Mutations in an antibody Fv against a bacterial MazG-like NTP pyrophosphohydrolase domain

Target sequence: MTGNEYQVLAMRTCSITEDPEAKLRHGVFGLASEAGEVSGIFQKVYQGHELDIDHVVKECGDCLWMIAEILDTLDIELEECMEMNISKLKARYPDGFEPEKSLHRKVGDV

Starting Fv (VH and VL, each numbered sequentially): VH: QVQLQQSGPELVRPGVSVKISCKGSGYSIFFAKTHWVKQSHAESLEWIGVIFPLRGYINYNQKFKDKATMTVDISSSTAYLELARLTSEDSAIYYCARPDSKGPGLDYWGQGTLVTVSS VL: DIVMTQTPKFLLVSAGDKVTITCKASQSISKYLTWYQQKPGQSPKLLIYYASYRYAGVPDRFTGSGYGTDFTFTISTVQAEDLAVYFCQQDHQEPLTFGGGTKVEIK

Structure prediction before any mutation:
Amino acid sequence: MTGNEYQVLAMRTCSITEDPEAKLRHGVFGLASEAGEVSGIFQKVYQGHELDIDHVVKECGDCLWMIAEILDTLDIELEECMEMNISKLKARYPDGFEPEKSLHRKVGDV
Amino acid sequence: QVQLQQSGPELVRPGVSVKISCKGSGYSIFFAKTHWVKQSHAESLEWIGVIFPLRGYINYNQKFKDKATMTVDISSSTAYLELARLTSEDSAIYYCARPDSKGPGLDYWGQGTLVTVSS
Amino acid sequence: DIVMTQTPKFLLVSAGDKVTITCKASQSISKYLTWYQQKPGQSPKLLIYYASYRYAGVPDRFTGSGYGTDFTFTISTVQAEDLAVYFCQQDHQEPLTFGGGTKVEIK
């Protein structure tokens, strides 16, 4: 599954079909809410509960859904967003994308 | 509840301009893409362009860039298509249209505006 | 510009027949293909987007398939109300482009 295929499938479940302003609000506030759900899982771990990895993955998926909704409302494909972010990272951290550094990841070299 | 209501038919002489309106109700046109499509006959649809106020984005089909001008009046939620220097080849039905949230494609269409250039 | 070649141009069929319409793109458009129905005197109506997804309220007899350059639209059991012109349209890149249309008439 590609990022753009995910975005199309995710938007099939969007109940806000007529009002792009409402859709944008839903995505923006929904992302903040779902990020809070991720935080809440780890608060329970600090309270002595076991980490529920399946729950973390599901809530991260809900964050992705909200990001896809925001981007769709703005007429931005998910992969376009990802490529823009990688381009920014390459400009800021060029050493992180050099093959030589990836090839030197040995236990004794760290 | 989304409705695109276009202005009525135009009968004009060659060489003048016409301005077609498309009033969007049930949403704010600022947050939506509005497309314009020309239908010269039953089996000929041509994309004129798209305007998206939220992004400040306007793109014209190269074929129409010296013919068509798209604008938006946000306060009235109305999109406009102006056609300049009309000839008989500009006689057509002109539609406004917009996508919804379900995916690619134009889900909402105006009723069309017939432009007839008498030569 | 991406050229969309739609065939056939005209179909005369009986109620209950299967209708098949083909759309070919001049370069890959992945799945970014939309099918419209335009009944006489009406605006186009979206039936299928992303090559194969039916829009809300569209009957099951309308299906689409394809990927890349070759796309197919099918009406499994045509009904009298399906008399229309059908268009494919790519939305992979601007300018958006339409097929030449297929007029479907019912005997």
């Amino acid at each position: 599954m590609t990022g753009n295929e995910y975005q199309v499938l995710a938007m099939r479940t969007c109940s806000i079909t007529e009002d792009p302003e409402a859709k944008l609000r839903h995505g923006v506030f929904g992302l903040a809410s779902e990020a809070g759900e991720v935080s809440g899982i780890f608060q329970k771990v600090y309270q002595g509960h076991e980490l529920d990895i399946d729950h973390v993955v599901k809530e991260c998926g809900d964050c992705l859904w909200m990001i896809a909704e925001i981007l769709d409302t703005l007429d931005i494909e998910l992969e376009e967003c990802m490529e823009m972010n990688i381009s920014k990272l390459k400009a800021r951290y060029p050493d992180g994308f050099e093959p030589e550094k990836s090839l030197h990841r040995k236990v004794g070299d760290v | 509840q989304v409705q695109l209501q276009q202005s009525g038919p135009e009968l004009v002489r060659p060489g003048v301009s016409v301005k077609i309106s498309c009033k969007g109700s049930g949403y704010s046109i600022f947050f939506a893409k509005t497309h314009w499509v020309k239908q010269s006959h039953a089996e000929s649809l041509e994309w004129i362009g798209v305007i998206f106020p939220l992004r400040g984005y306007i793109n014209y089909n190269q074929k129409f860039k010296d013919k068509a001008t798209m604008t938006v009046d946000i306060s009235s939620s109305t999109a406009y298509l102006e056609l300049a220097r009309l000839t008989s080849e500009d006689s057509a039905i002109y539609y406004c249209a917009r996508p919804d949230s379900k995916g690619p494609g134009l889900d909402y269409w105006g009723q069309g505006t017939l432009v007839t250039v008498s030569s | 510009d991406i050229v969309m070649t739609q065939t056939p141009k005209f179909l005369l069929v009986s109620a209950g027949d299967k209708v098949t319409i083909t759309c070919k793109a001049s370069q890959s458009i992945s799945k970014y293909l939309t099918w419209y129905q335009q009944k006489p005197g009406q605006s186009p109506k979206l039936l299928i987007y992303y090559a194969s997804y039916r829009y809300a309220g569209v009957p099951d007899r309308f299906t689409g398939s394809g990927y890349g350059t070759d796309f197919t639209f099918t009406i499994s059991t045509v009904q009298a109300e399906d008399l229309a012109v059908y268009f494919c349209q790519q939305d992979h890149q601007e300018p958006l482009t339409f097929g030449g249309g297929t007029k479907v008439e019912i005997k």

All structures and binding effects are model predictions, and experiments might show otherwise.

1. VH F31I + VL Y53L replaces two aromatic rings. VH Phe31 lies against target Pro20, Glu21 and Leu24, and VL Tyr53 against target Val8, Leu9 and Arg12. The result is a large predicted loss, with no reliable binding geometry. Isoleucine may cover less of its patch than phenylalanine, but this mutant cannot separate the two mutations.

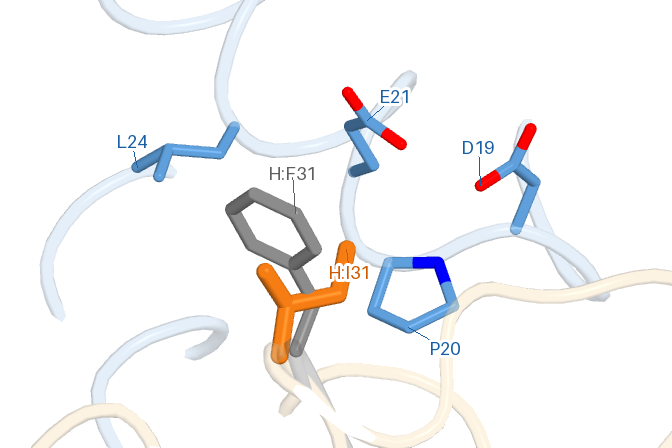
VH F31I overlaid on the parent pose near target Pro20, Glu21 and Leu24, with the old side chain gray, the new one orange and target residues blue. Each close-up shows one of several predicted models, with close polar atoms joined by dashes; the text goes by what most predictions agree on, which may be fewer bonds.

2. In VH S28V + VH R55L + VL Y53H, VH Ser28 grazes target Glu21, VH Arg55 hydrogen-bonds to the backbone of target Leu74 and Asp75, and VL Tyr53 covers the Val8 patch. The combination is expected to reduce affinity sharply, and its placement is uncertain. One possible cause is that leucine cannot donate arginine's hydrogen bonds.

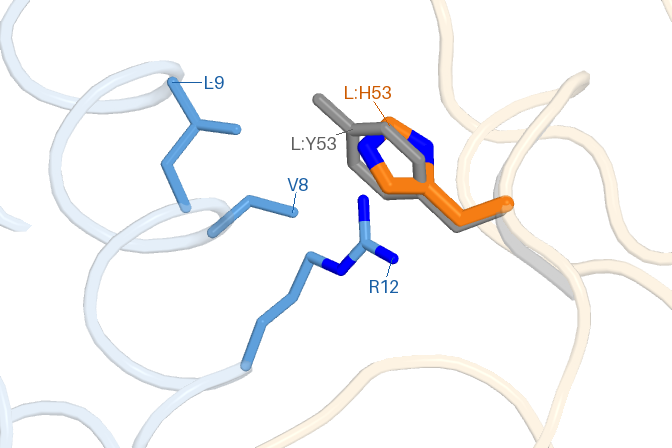
VL Y53H overlaid on the parent pose beside target Val8, Leu9 and Arg12.

3. VH S28M + VH F52V alters the serine near target Glu21 and a ring resting on target Leu74 and Asp75. A large predicted loss follows, without a dependable complex. Valine may be too short to reach Leu74, though the methionine could also contribute.

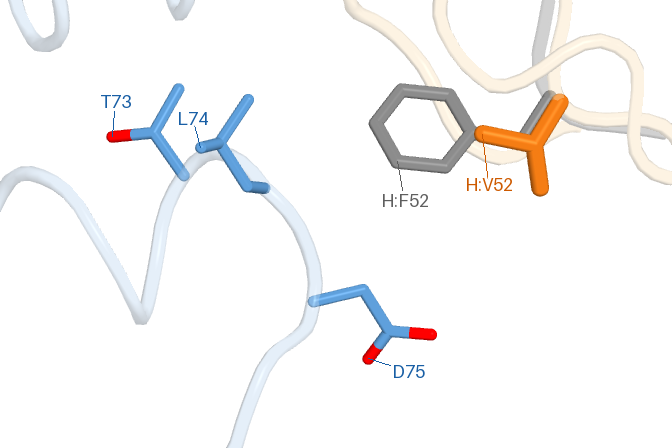
VH F52V overlaid on the parent pose near target Thr73, Leu74 and Asp75.

4. VH D100E + VH S101G changes two CDR-H3 residues that touch target Thr17. VH Ser101 also meets target Lys23 and hydrogen-bonds to the Ile16 backbone. Predicted affinity falls steeply, and the Fv finds no convincing position. Glycine removes a hydroxyl and may loosen the loop, while glutamate extends a negative charge near acidic target residues.

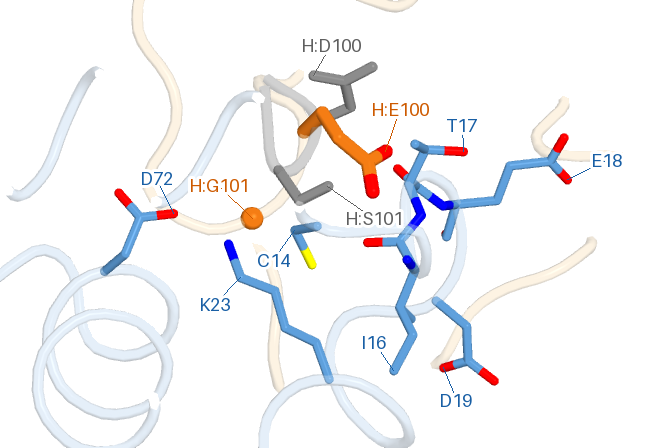
VH D100E + VH S101G overlaid on the parent pose near target Ile16, Thr17 and Lys23.

5. VH D100V + VL Y53L replaces the aspartate on target Thr17 and the tyrosine on target Val8, Leu9 and Arg12. This gives a predicted gain and becomes the parent. VH Val100 keeps Thr17, and VL Leu53 keeps Leu9 and Arg12. CDR-H3 rearranges its hydrogen bonds, with VH Lys102 turning toward target Asp72 and Asp75. Removing a charge near the acidic target loop plausibly helps. Since Y53L is tolerated here, F31I becomes the likelier problem in mutant 1.

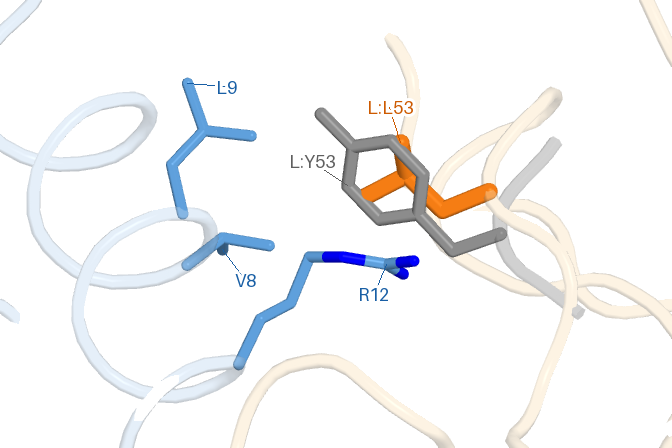
VL Y53L beside target Val8, Leu9 and Arg12.

6. VH R55K + VH V100S affects the hydrogen bonds to the target Leu74 and Asp75 backbone and the packing on target Thr17. The predicted loss is large, and no binding mode is well defined. Lysine keeps the charge but may not bridge two carbonyls as arginine can, and serine offers less nonpolar surface than valine.

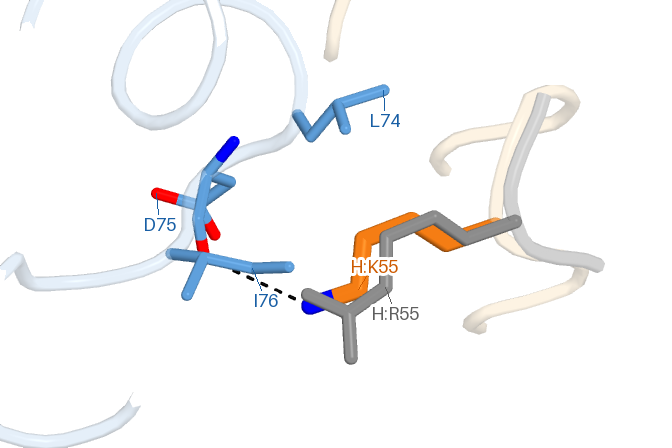
VH R55K beside target Leu74, Asp75 and Ile76.

7. VH S28N + VH G103A enlarges a serine that skims target Pro20 and a glycine with no lasting contact. Predicted affinity is essentially unchanged, so the parent stays. VH Asn28 hydrogen-bonds to target Glu21 and VH Ala103 reaches target Val8, but these additions bring no evident net benefit.

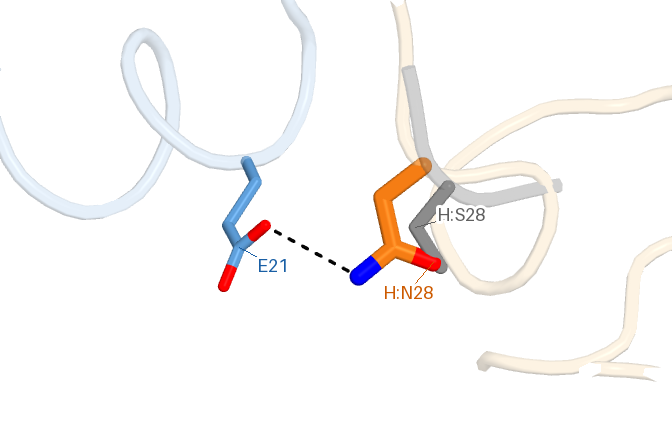
VH S28N beside target Glu21.

8. VH S28N + VH S101H + VH K102P combines the asparagine with two loop mutations. VH Ser101 lightly touches target Met11, Lys23 and Asp72. VH Lys102 forms a salt bridge with target Asp75 and a backbone hydrogen bond with Asp72. The mutant is expected to reduce affinity. VH Pro102 touches only target Met11, and VH His101 makes no stable contact. Proline lacks both the charge and the backbone NH, a likely explanation.

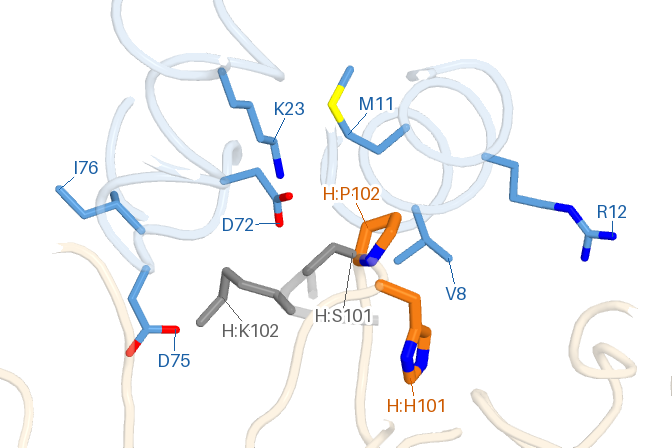
VH S101H + VH K102P near target Met11, Lys23, Asp72 and Asp75.

9. VH S101F + VL Y50R replaces the serine near target Met11, Lys23 and Asp72 and a tyrosine lying on target Glu5 and Val8. The pair produces a large predicted loss and no trustworthy pose. Phenylalanine may crowd a partly polar site, and arginine may suit Val8 poorly.

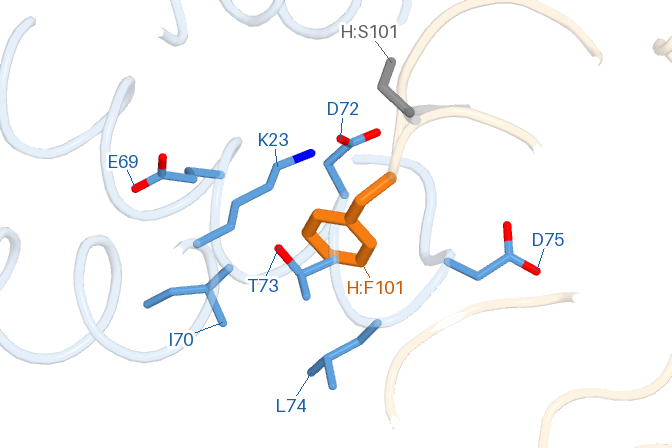
VH S101F overlaid on the parent pose near target Lys23, Asp72 and Leu74.

10. In VH R98L + VL Y50F, the arginine hydrogen-bonds to the backbone of target Thr17 and Glu18, and the tyrosine contacts target Glu5 and Val8. This is expected to reduce affinity greatly. VL Phe50 preserves both contacts, whereas VH Leu98 holds none, and VH Phe52 and VH Arg55 release target Leu74. The missing arginine is therefore the likelier cause.

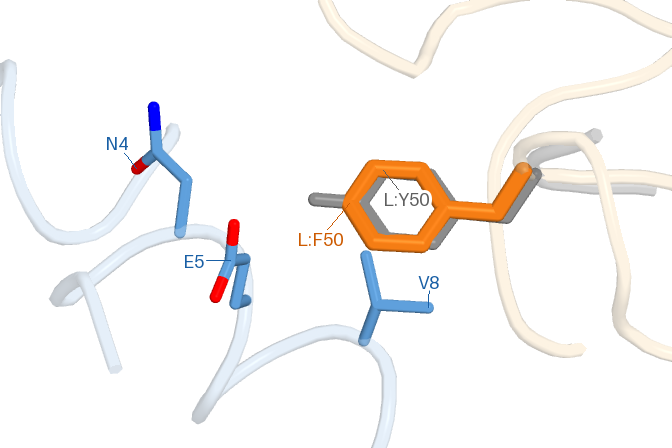
VL Y50F beside target Asn4, Glu5 and Val8.

11. VH S28N + VH S101H + VH P104T changes the two lightly engaged serines and a proline with no steady target contact. The mutant is expected to enhance affinity and is carried forward. VH Asn28 bonds to target Glu21. VH His101 packs among target Met11, Cys14 and Lys23 and hydrogen-bonds to Lys23, Asp72 and the Met11 backbone, while VH Thr104 makes no contact. Comparison with mutant 8 suggests that histidine fits this mixed pocket only when the neighboring loop residues allow it.

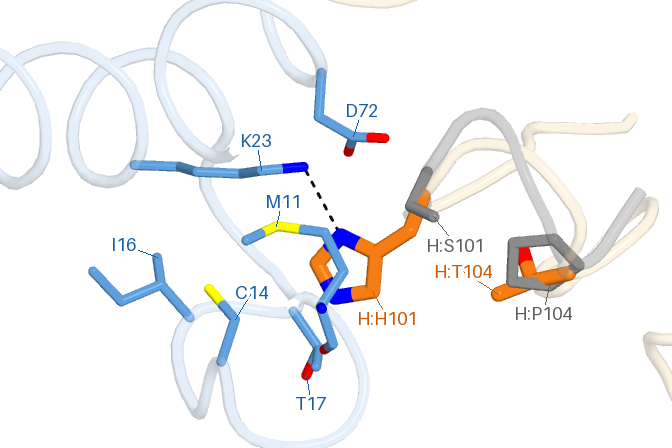
VH S101H + VH P104T near target Met11, Cys14, Lys23 and Asp72.

12. VH K102P + VH G103A replaces the lysine spanning target Asp72 and Asp75 to Glu77, along with the uninvolved glycine. The outcome is a predicted loss. VH Ala103 meets target Val8, but VH Pro102 only rests on Asp72, and VH His101 loses part of its network. As in mutant 8, proline appears to cost the salt bridge and unsettle the histidine.

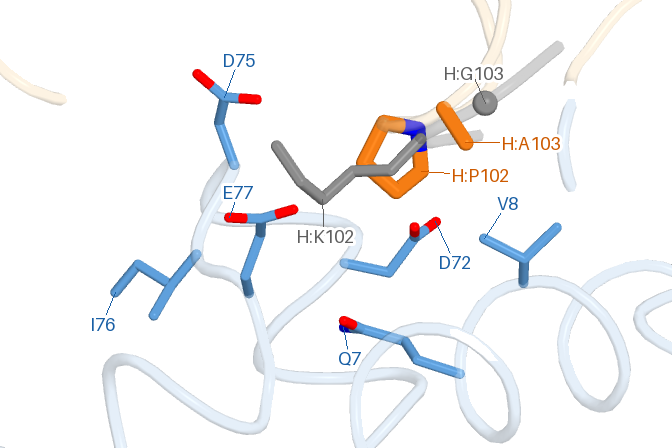
VH K102P + VH G103A near target Val8, Asp72 and Asp75.

13. VH F31Y + VH A32V alters the ring on target Pro20, Glu21 and Leu24 and an alanine that brushes Pro20. Predicted affinity declines. VH Val32 packs against Pro20, but VH Tyr27 loses that contact and VH Tyr31 no longer reaches Leu24. The added bulk may displace CDR-H1 from this largely nonpolar patch.

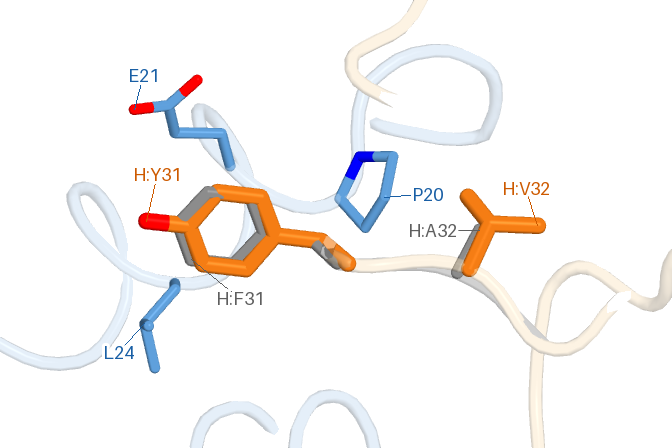
VH F31Y + VH A32V beside target Pro20, Glu21 and Leu24.

14. VH Y27F + VL Y49Q replaces one tyrosine resting on target Pro20 and a framework tyrosine that grazes target Arg12. A large predicted loss results. The Fv shifts, VH Phe27 only skims Pro20, VL Gln49 makes no stable contact, and VH Val100 leaves target Thr17. Either tyrosine may support the loops, but the contacts do not explain so large an effect.

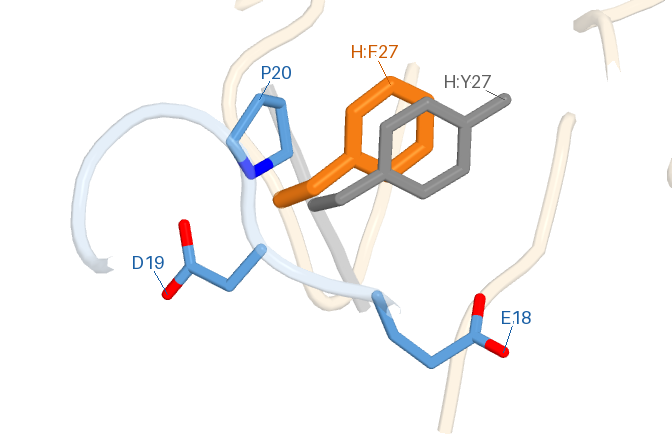
VH Y27F beside target Glu18, Asp19 and Pro20.

15. VH G103A + VL D91L changes two residues without steady target contacts. The pair yields a predicted gain and becomes the parent. VH Ala103 packs against target Val8, and VH Tyr27 and VH Asn28 add contacts with target Asp19. VL Leu91 still does not engage the target. Because G103A brought no gain in mutants 7 and 12, removing the aspartate may help indirectly, although no mutant isolates it.

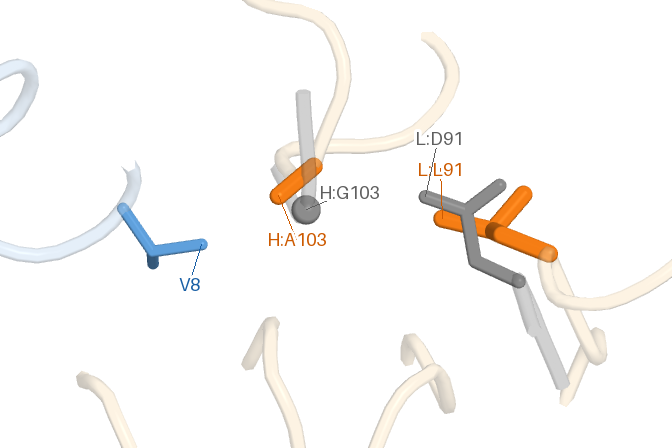
VH G103A + VL D91L, with target Val8.

16. VH G26P + VL Y32F alters a glycine close to target Glu18 and Asp19 and a tyrosine hydrogen-bonded to target Glu77. There is no clear predicted change, and the parent is retained. VH Pro26 makes no contact, VL Phe32 loses the Glu77 bond, and VH Asn28 loses its hydrogen bonds. These peripheral bonds seem dispensable, or are offset by VH Lys102 regaining target Ile76.

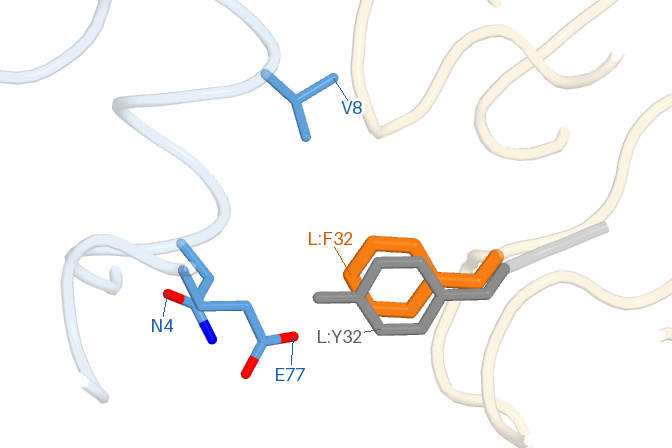
VL Y32F near target Asn4, Val8 and Glu77.

17. VH Y27V + VH K33D replaces the ring on target Asp19 and Pro20 and a lysine salt-bridged to target Asp75. This is expected to reduce affinity. VH Val27 retains only Pro20, and VH Asp33 sits close to Asp75. Repulsion between the carboxylates and reduced CDR-H1 packing probably both contribute.

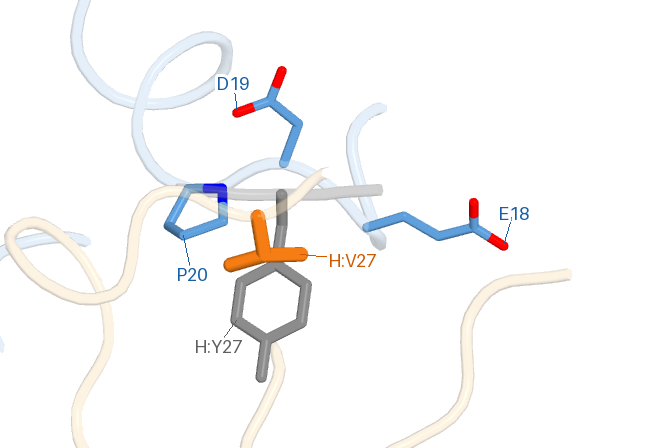
VH Y27V beside target Glu18, Asp19 and Pro20.

Mutant 15 is the best design overall, with a large predicted gain over the starting Fv. It carries VH S28N + D100V + S101H + G103A + P104T and VL Y53L + D91L.

Final Fv: VH: QVQLQQSGPELVRPGVSVKISCKGSGYNIFFAKTHWVKQSHAESLEWIGVIFPLRGYINYNQKFKDKATMTVDISSSTAYLELARLTSEDSAIYYCARPVHKATGLDYWGQGTLVTVSS VL: DIVMTQTPKFLLVSAGDKVTITCKASQSISKYLTWYQQKPGQSPKLLIYYASLRYAGVPDRFTGSGYGTDFTFTISTVQAEDLAVYFCQQLHQEPLTFGGGTKVEIK

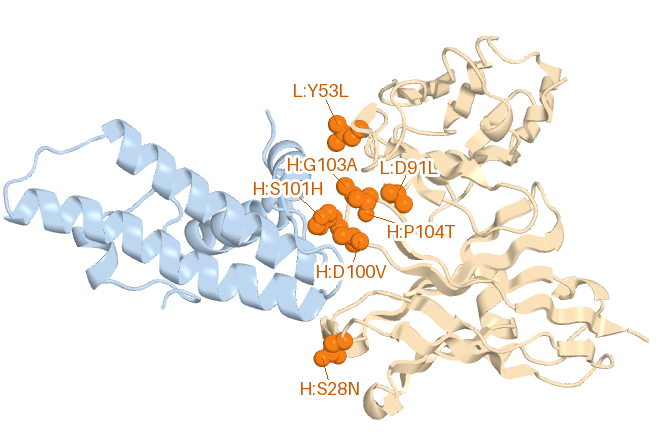
The final complex, with the target pale blue, the Fv pale orange and side chains that differ from the start as orange spheres.

The predictions favor positive charge facing target Asp75, from VH Lys33 and VH Lys102, and arginines at VH 55 and VH 98 for the backbone around target Leu74 and Glu18. They favor aromatic rings at VH 27 and VH 31 over the target Pro20 patch, and at VH 52 over Leu74. In CDR-H3, the preferred combination is valine at VH 100 on target Thr17, histidine at VH 101 between Met11, Lys23 and Asp72, and alanine at VH 103 on Val8. VL Tyr50 and VL Leu53 cover the helix bearing target Val8 and Arg12.

The predictions disfavor proline at VH 102, acidic side chains facing the target's acidic loops, extra bulk at VH 31 and VH 32, and replacement of either arginine or of VH Phe52. Every mutant combines mutations, so each single-position preference remains an inference.